Design review of an antibody Fv against bacterial UDP-glucose 4-epimerase

The starting design is an antibody Fv that sits on a surface of bacterial UDP-glucose 4-epimerase made mostly of loops.

Target: MTDKKYIPRVILSEAAIETIDTLRNRFGNDLMFHQSGGCCDGSSPMCFEKGDFKVGASDIWLGEVYGCDFFMNQDQFEYWKHTQLTLDVTPGRGSSFSIEIPMGIRFMIRSRLFTTEELENLIPTKTGEEVLEENELK

Starting design: VH: QITLKESGPTLVKPTQTLTLTCTVSGFSLTDYMVNWIRQPPGKALEWLGVILPRGRAVYNAAFMSRLTITKDNSKNQVVLTMNNMDPVDTATYYCARTPGFYGPLAFAYWGQGTLVTVSS VL: DIQMTQSPSSLSASVGDRVTITCKASQDISNKLAWYQQKPGKAPKLLIYDATSRATGVPDRFSGSGYGTDFTFTISSLQPEDIATYFCQQYYLGTATFGQGTKLEIK

The two are predicted to dock like this:
Amino acid sequence: MTDKKYIPRVILSEAAIETIDTLRNRFGNDLMFHQSGGCCDGSSPMCFEKGDFKVGASDIWLGEVYGCDFFMNQDQFEYWKHTQLTLDVTPGRGSSFSIEIPMGIRFMIRSRLFTTEELENLIPTKTGEEVLEENELK
Amino acid sequence: QITLKESGPTLVKPTQTLTLTCTVSGFSLTDYMVNWIRQPPGKALEWLGVILPRGRAVYNAAFMSRLTITKDNSKNQVVLTMNNMDPVDTATYYCARTPGFYGPLAFAYWGQGTLVTVSS
Amino acid sequence: DIQMTQSPSSLSASVGDRVTITCKASQDISNKLAWYQQKPGKAPKLLIYDATSRATGVPDRFSGSGYGTDFTFTISSLQPEDIATYFCQQYYLGTATFGQGTKLEIK
Repeated sequence: MTDKKYIPRVILSEAAIETIDTLRNRFGNDLMFHQSGGCCDGSSPMCFEKGDFKVGASDIWLGEVYGCDFFMNQDQFEYWKHTQLTLDVTPGRGSSFSIEIPMGIRFMIRSRLFTTEELENLIPTKTGEEVLEENELK
Repeated sequence: QITLKESGPTLVKPTQTLTLTCTVSGFSLTDYMVNWIRQPPGKALEWLGVILPRGRAVYNAAFMSRLTITKDNSKNQVVLTMNNMDPVDTATYYCARTPGFYGPLAFAYWGQGTLVTVSS
Repeated sequence: DIQMTQSPSSLSASVGDRVTITCKASQDISNKLAWYQQKPGKAPKLLIYDATSRATGVPDRFSGSGYGTDFTFTISSLQPEDIATYFCQQYYLGTATFGQGTKLEIK
């Protein structure tokens, strides 16, 4: 039996799925995203190999998208928390830390407001501290 | 005790290649990124680049055409190589580490620095 | 291409004074700002990160505030050992740019 079905906070375009598959072939299966800045649609989350970027204790986990954990800092979460984000790709250059940049593309987010019904059923967030504690299991 | 120490030549001639080694202690290079930063005499610090725990390097765009950062995890060494040195590259070169497992390029641990002079 | 502009370039103050240094980013950098102290001939020392958080072992007379583009560093009661150059650093989206520094002298 599956648990309660939640409304995801982050979803993907087909182009983003294809890009993640390409990156997995180059860098391995364990990728993650972190939205560290930007105030508007078209801002770029960074993509890392898991282990190359250390998540802060106060960062917010928004869920897992296509097998990748998606985090943002607390300030970004306060800005975005009422919107569903679509992770997409577009031509252009983003942060040099992001692994897709050599392909001539960057990840980007688009947003829409959740409906009232969706807000009642959102996937629960976790703090970076909670995620780190869960992964240690000791 | 966390330490970083830079070593390498203190004098290079224009057009030569600089090689500096940062030797680290008290932490594993598989767990923490290590950065190279320089400071020309009397001027602001300049970030050069970083080597990530899994071995990918990221460079400041202004330097990336002539800069290579590598490491040997088992020897606790991070190596900076910079081609085609010019007198304007005269600076104190530092290696530095971030505070730890929480994200950013804030530098909590620094080596003592090594002065590199580029002159004929 | 994020430029960091500090004010003032230098200042002179007496022991016990409150000292304020500002840093302005050329674009929104969220809270991704650090403050450093550097004494002559020494490596920089991290004082503040994420705009407001004190690094381990840093006295509580050192504080930071701000968000976005305008940031402030404060020494609440200046001590003789605080003579140094202070500078900010942004680390928005993984890049790093340093301010030009503020030279603090004690009278």

Numbering is sequential along each chain. VH W47, V50 and V58 gather around target F97, whose backbone takes a hydrogen bond from VH R56. In CDR-H2, VH L52, P53 and R54 meet target D52, while CDR-H3 runs along target K54 to A57. In CDR-L3, VL Y92 and L93 reach target S36 to G38 and S95.

All structures and outcomes here come from computation, and no affinity has been measured. Each trial modifies the template, meaning the best design so far.

Trial 1. VH R54→K shortens a residue lying against target E49 and D52, and VH G103→L replaces a glycine whose backbone bonds to target K54. Computed binding goes up, and both changes enter the template. VH K54 contacts target G51 and D52, VH L103 meets target F53, and VH P104 reaches target F97, although the glycine's hydrogen bond and some nearby contacts disappear. Covering the two aromatic rings may outweigh those losses.

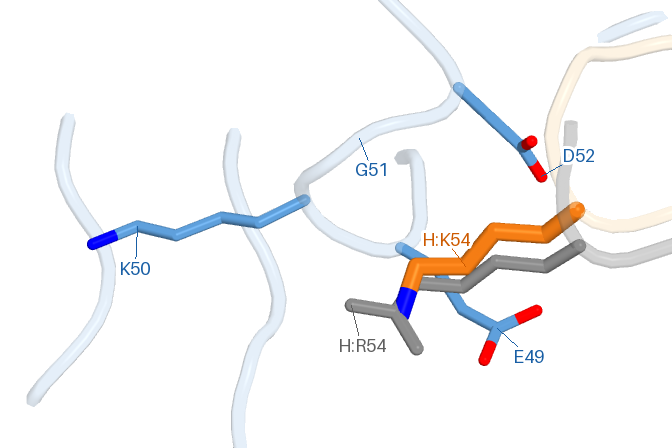
VH R54→K beside target E49, G51 and D52, with the old side chain gray, the new one orange and target residues blue. Throughout, dashed lines are the polar contacts of just the one model drawn; the text follows the consensus of the predictions, so the two can differ.

Trial 2. VH V50→L and VH L103→Y enlarge residues touching target F97 and F53, respectively. The variant is a poorer predicted binder, so the template stands. Both new side chains contact target F97, while VH V58 and P104 lose it, suggesting that extra bulk displaces existing partners of the ring.

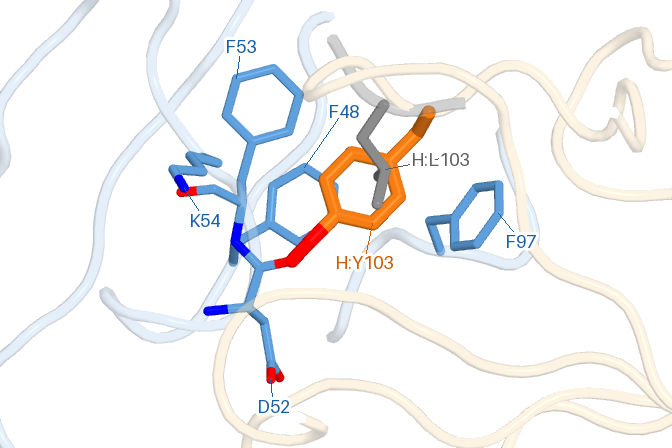
VH L103→Y near target F48, F53 and F97.

Trial 3. VH V58→L lengthens a side chain resting on target S96 and F97, and VH F101→P replaces one that grazes target K54 to G56. The pair is predicted to destabilize the complex and is dropped. The leucine keeps the same partners and the proline rests against target K54, so the contacts do not explain the decline.

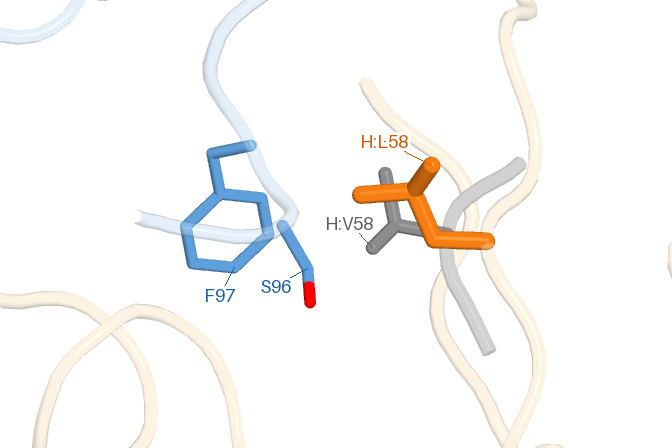
VH V58→L beside target S96 and F97.

Trial 4. VH M33→F and VL K32→V alter the first CDR of each chain, where the methionine skims target D52 and the lysine skims target S36 and N73. Computed binding goes down, and neither change is kept. The phenylalanine remains marginal, the valine finds no lasting partner, and VH Y32 loses target K54. The added hydrophobicity apparently has little to bury against these polar residues.

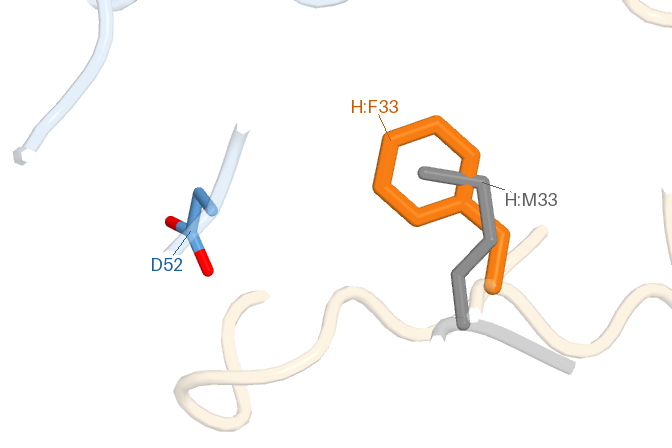
VH M33→F near target D52.

Trial 5. VL Y92→S removes a ring in light contact with target G38, and VL G94→V adds a side chain where glycine brushes target S95 and F97. The result is a far poorer predicted binder and is discarded. No reliable pose emerges. Losing the ring or restricting the glycine's backbone could distort CDR-L3, but the two effects cannot be separated.

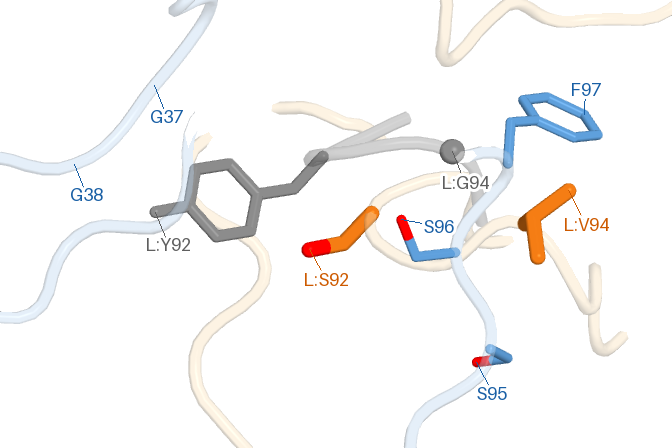
VL Y92→S and G94→V near target G38, S95 and F97.

Trial 6. VH K54→R restores arginine against target G51 and D52, together with VH V58→L over target S96 and F97. Computed binding is essentially unchanged, and the template stays. In a shifted pose, the arginine forms a salt bridge with target E49, while the leucine keeps target F97 but loses S96. The changes may offset each other, or each may matter little.

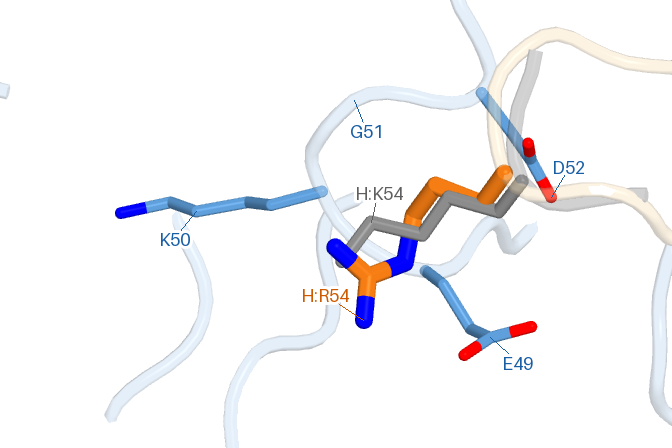
VH K54→R beside target E49, G51 and D52.

Trial 7. VH L52→K puts a charge where leucine lies against target D52, and VL S30→N alters a CDR-L1 residue with no persistent contact. Computed binding falls steeply, leaving the template as it is. The variant cannot be placed with confidence. Although lysine beside aspartate looks attractive, this position also lies near target F48 and F97, where burying a charge could be costly.

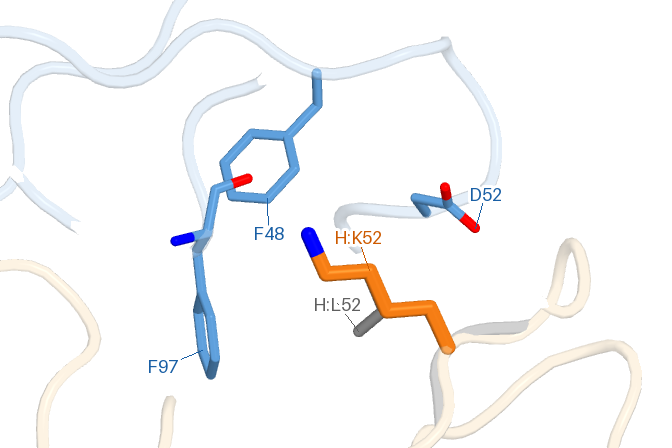
VH L52→K, laid onto the earlier design's pose, near target F48, D52 and F97.

Trial 8. VH V58→K replaces the valine on target S96 and F97, and VH F101→S removes the ring grazing target K54 to G56. Together they are predicted to destabilize the complex severely and are set aside. There is no dependable pose to inspect. A charge in the nonpolar cluster around target F97 is the likelier cause, since the discarded ring makes so little contact.

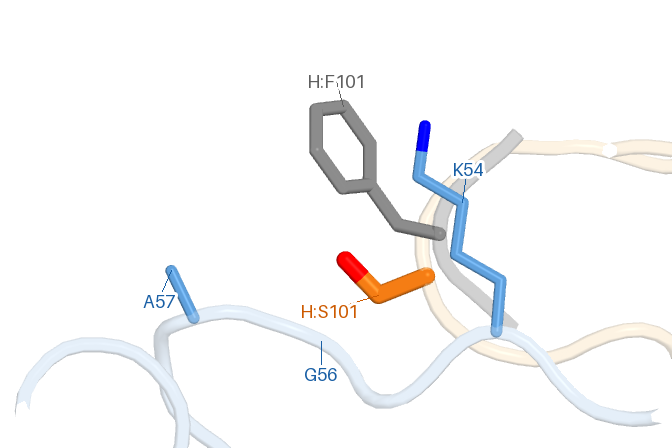
VH F101→S near target K54, G56 and A57.

Trial 9. VH F101→S, at the edge of target K54 to G56, now accompanies VH P104→L, which replaces a proline touching target F97. This is a better predicted binder and becomes the template. The serine lies against target K54, while the leucine has no consistent contact in this model. The contacts offer little explanation, though removing proline may let CDR-H3 relax. Tolerance of the serine here points further toward VH V58→K as the problem in trial 8.

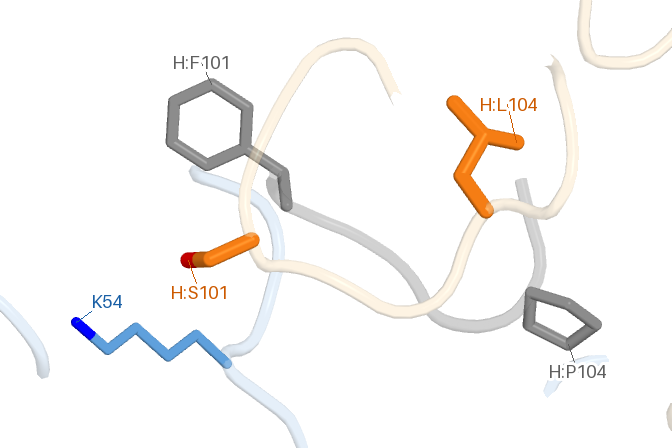
VH F101→S and P104→L near target K54, with the old binder laid onto the new pose.

Trial 10. VL S30→N and VL T52→S change residues in CDR-L1 and CDR-L2, neither of which holds a target contact. The pair is predicted to stabilize the complex and is carried forward. VL N30 and Y92 now both hydrogen-bond to the backbone of target G38, while VL S52 stays unengaged. The longer amide plausibly supplies the gain, though it is not tested alone. Its acceptance also implicates VH L52→K in trial 7.

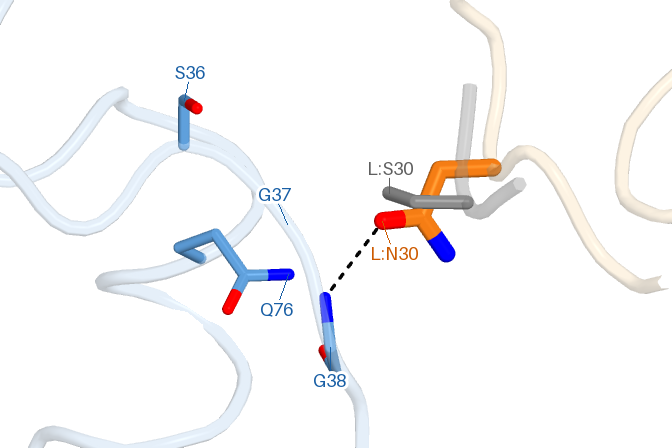
VL S30→N near target S36, G37, G38 and Q76.

Trial 11. VH P53→N replaces a proline against target D52. VH L104→P removes a leucine that, in the current template, nestles among target M46, F48, F53 and F97. Computed binding drops sharply, and the template is retained. The asparagine makes a backbone hydrogen bond with target D52, and VH K54 and R56 gain salt bridges, but VH K54 lets go of target D52 and VH P104 has no stable contact. New polar contacts seem unable to compensate for vacating the hydrophobic patch, though a looser CDR-H2 may contribute.

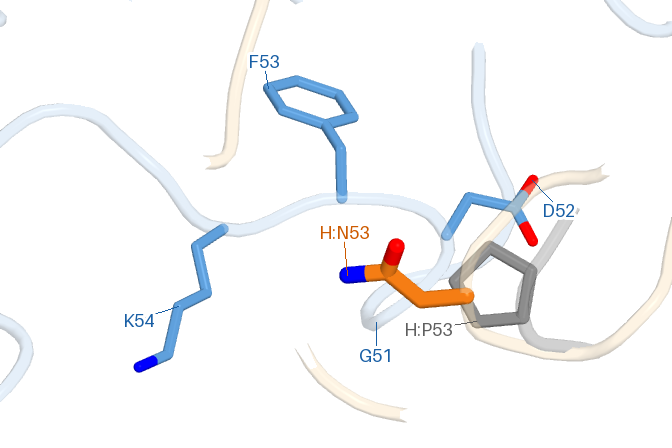
VH P53→N beside target G51 to K54.

Trial 12. VH K54→R, at target E49 and D52, is paired with VL L93→Y, where leucine touches target S36 and bonds through its backbone to target S95. A poorer predicted binder results and is not adopted. The arginine forms a salt bridge with target E49, and the tyrosine trades target S36 for hydrogen bonds to the backbone of target G37 and S44. These gains do not explain the outcome; the larger ring may fit less comfortably.

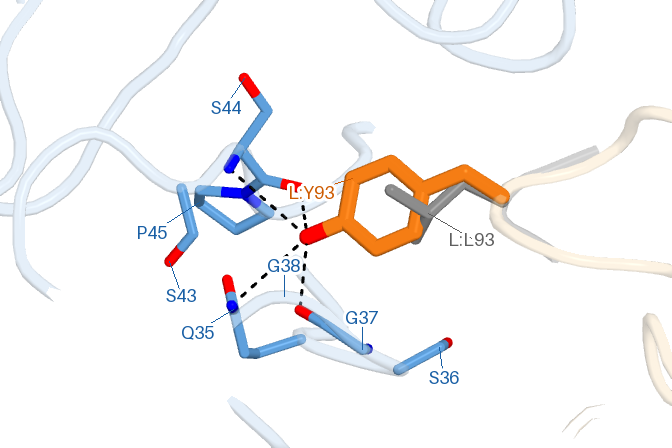
VL L93→Y near target S36, G37 and S44.

Trial 13. VH Y102→F removes the hydroxyl from a residue lying along target K54 to G56. VL Y92→V replaces a tyrosine that covers target G37 and bonds to G38. Computed binding goes down, so both tyrosines stay. The phenylalanine moves to target F48, F53 and F97, the valine makes no lasting contact, and VL N30 also loses target G38. Releasing both target loops probably costs more than the new aromatic packing returns.

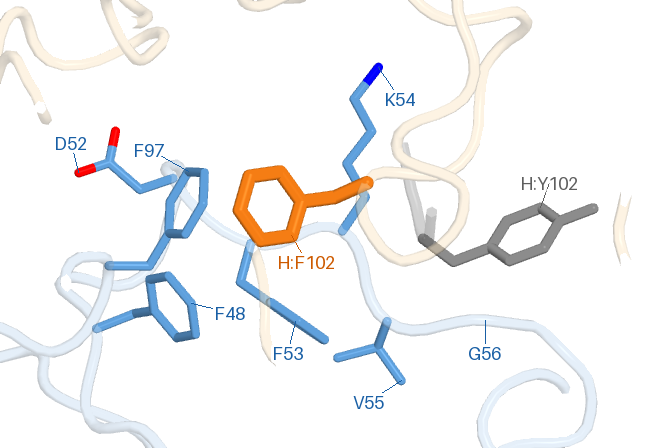
VH Y102→F among target F48, F53, K54, V55 and F97.

Trial 14. VH K54→R, beside target E49 and D52, comes with VH L104→E, at the patch formed by target M46, F48, F53 and F97. The combination is predicted to destabilize the complex and is left behind. The pose shifts and the arginine bridges to target E49, but the glutamate disengages and VH V50 and V58 lose target F97. As with proline, the likely cost is the loss of leucine's nonpolar packing.

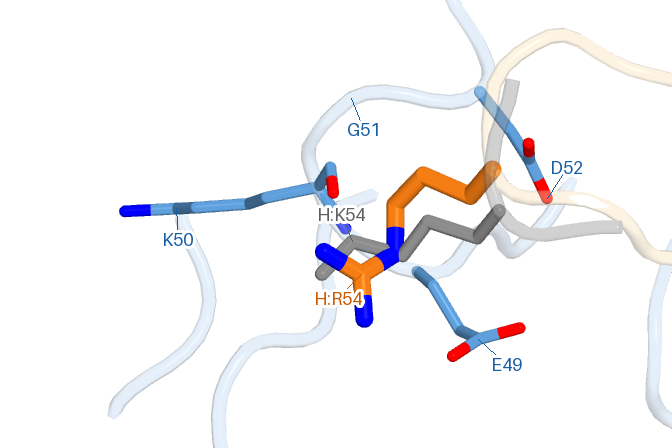
VH K54→R beside target E49, K50 and D52.

Trial 15. VH D31→T replaces the salt-bridge partner of target K54, and VH L52→I reshapes a side chain touching target D52 and F97. This variant is a poorer predicted binder, and the template holds. The threonine loses contact, the isoleucine exchanges target F97 for F53, and VH P53 and K54 each give up an interaction with target D52. Either the missing charge pair or the altered branching could be responsible.

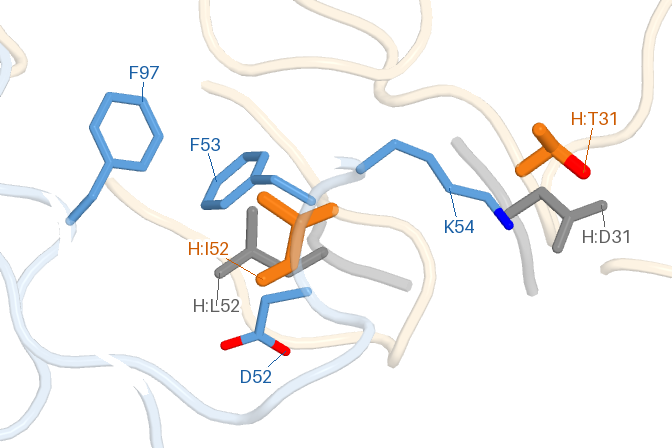
VH D31→T and L52→I near target D52, F53, K54 and F97.

Trial 16. VH R56→V replaces a hydrogen-bond donor to the backbone of target F97, and VH V58→Q puts an amide where valine meets target S96 and F97. Computed binding goes down by a wide margin, and both changes are rejected. The pose is too uncertain to read, but disturbing polar and nonpolar contacts to target F97 at once plausibly undoes a central anchor.

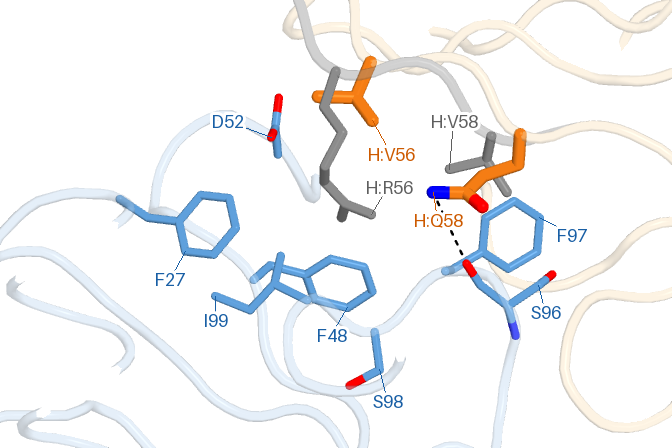
VH R56→V and V58→Q near target S96, F97, S98 and I99.

The best design is the template from trial 10, a far better predicted binder than the start, with a confidently modelled interface. It carries VH R54→K, F101→S, G103→L and P104→L, plus VL S30→N and T52→S.

Final design: VH: QITLKESGPTLVKPTQTLTLTCTVSGFSLTDYMVNWIRQPPGKALEWLGVILPKGRAVYNAAFMSRLTITKDNSKNQVVLTMNNMDPVDTATYYCARTPGSYLLLAFAYWGQGTLVTVSS VL: DIQMTQSPSSLSASVGDRVTITCKASQDINNKLAWYQQKPGKAPKLLIYDASSRATGVPDRFSGSGYGTDFTFTISSLQPEDIATYFCQQYYLGTATFGQGTKLEIK

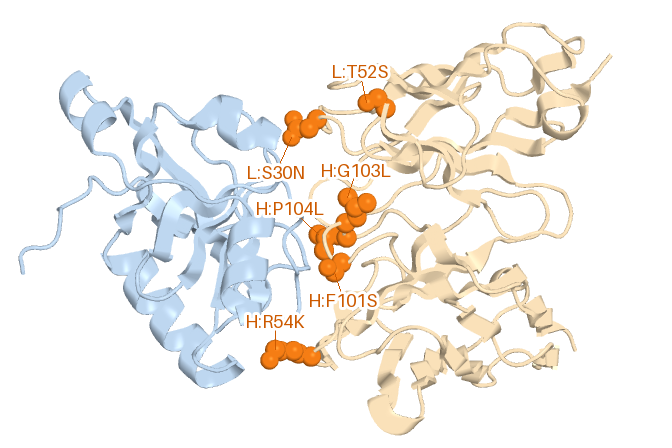
The final complex, with the target pale blue, the binder pale orange and side chains that differ from the start as orange spheres.

Against this target, the predictions favor a center of moderately sized aliphatic side chains. VH V50, L52, V58 and L105 join VH W47 around target F97, and VH L104 extends the cover to target M46, F48 and F53. VH R56 secures the backbone of target F97.

Around that center, they favor specific polar contacts: an acid at VH 31 for target K54, and VL N30 and Y92 as donors to the backbone of target G38. VH P53 and K54 hold target D52, VH Y102 follows target K54 to G56, and VL L93 spans target S36 and S95. A small serine suffices at VH 101.

They disfavor charged or polar replacements at VH 52, 58 and 104, proline at VH 104, extra bulk around target F97, and small residues at VL 92. A salt bridge from VH 54 to target E49 never accompanies a gain in computed binding. Because every trial pairs two changes, these preferences for individual positions remain inferences.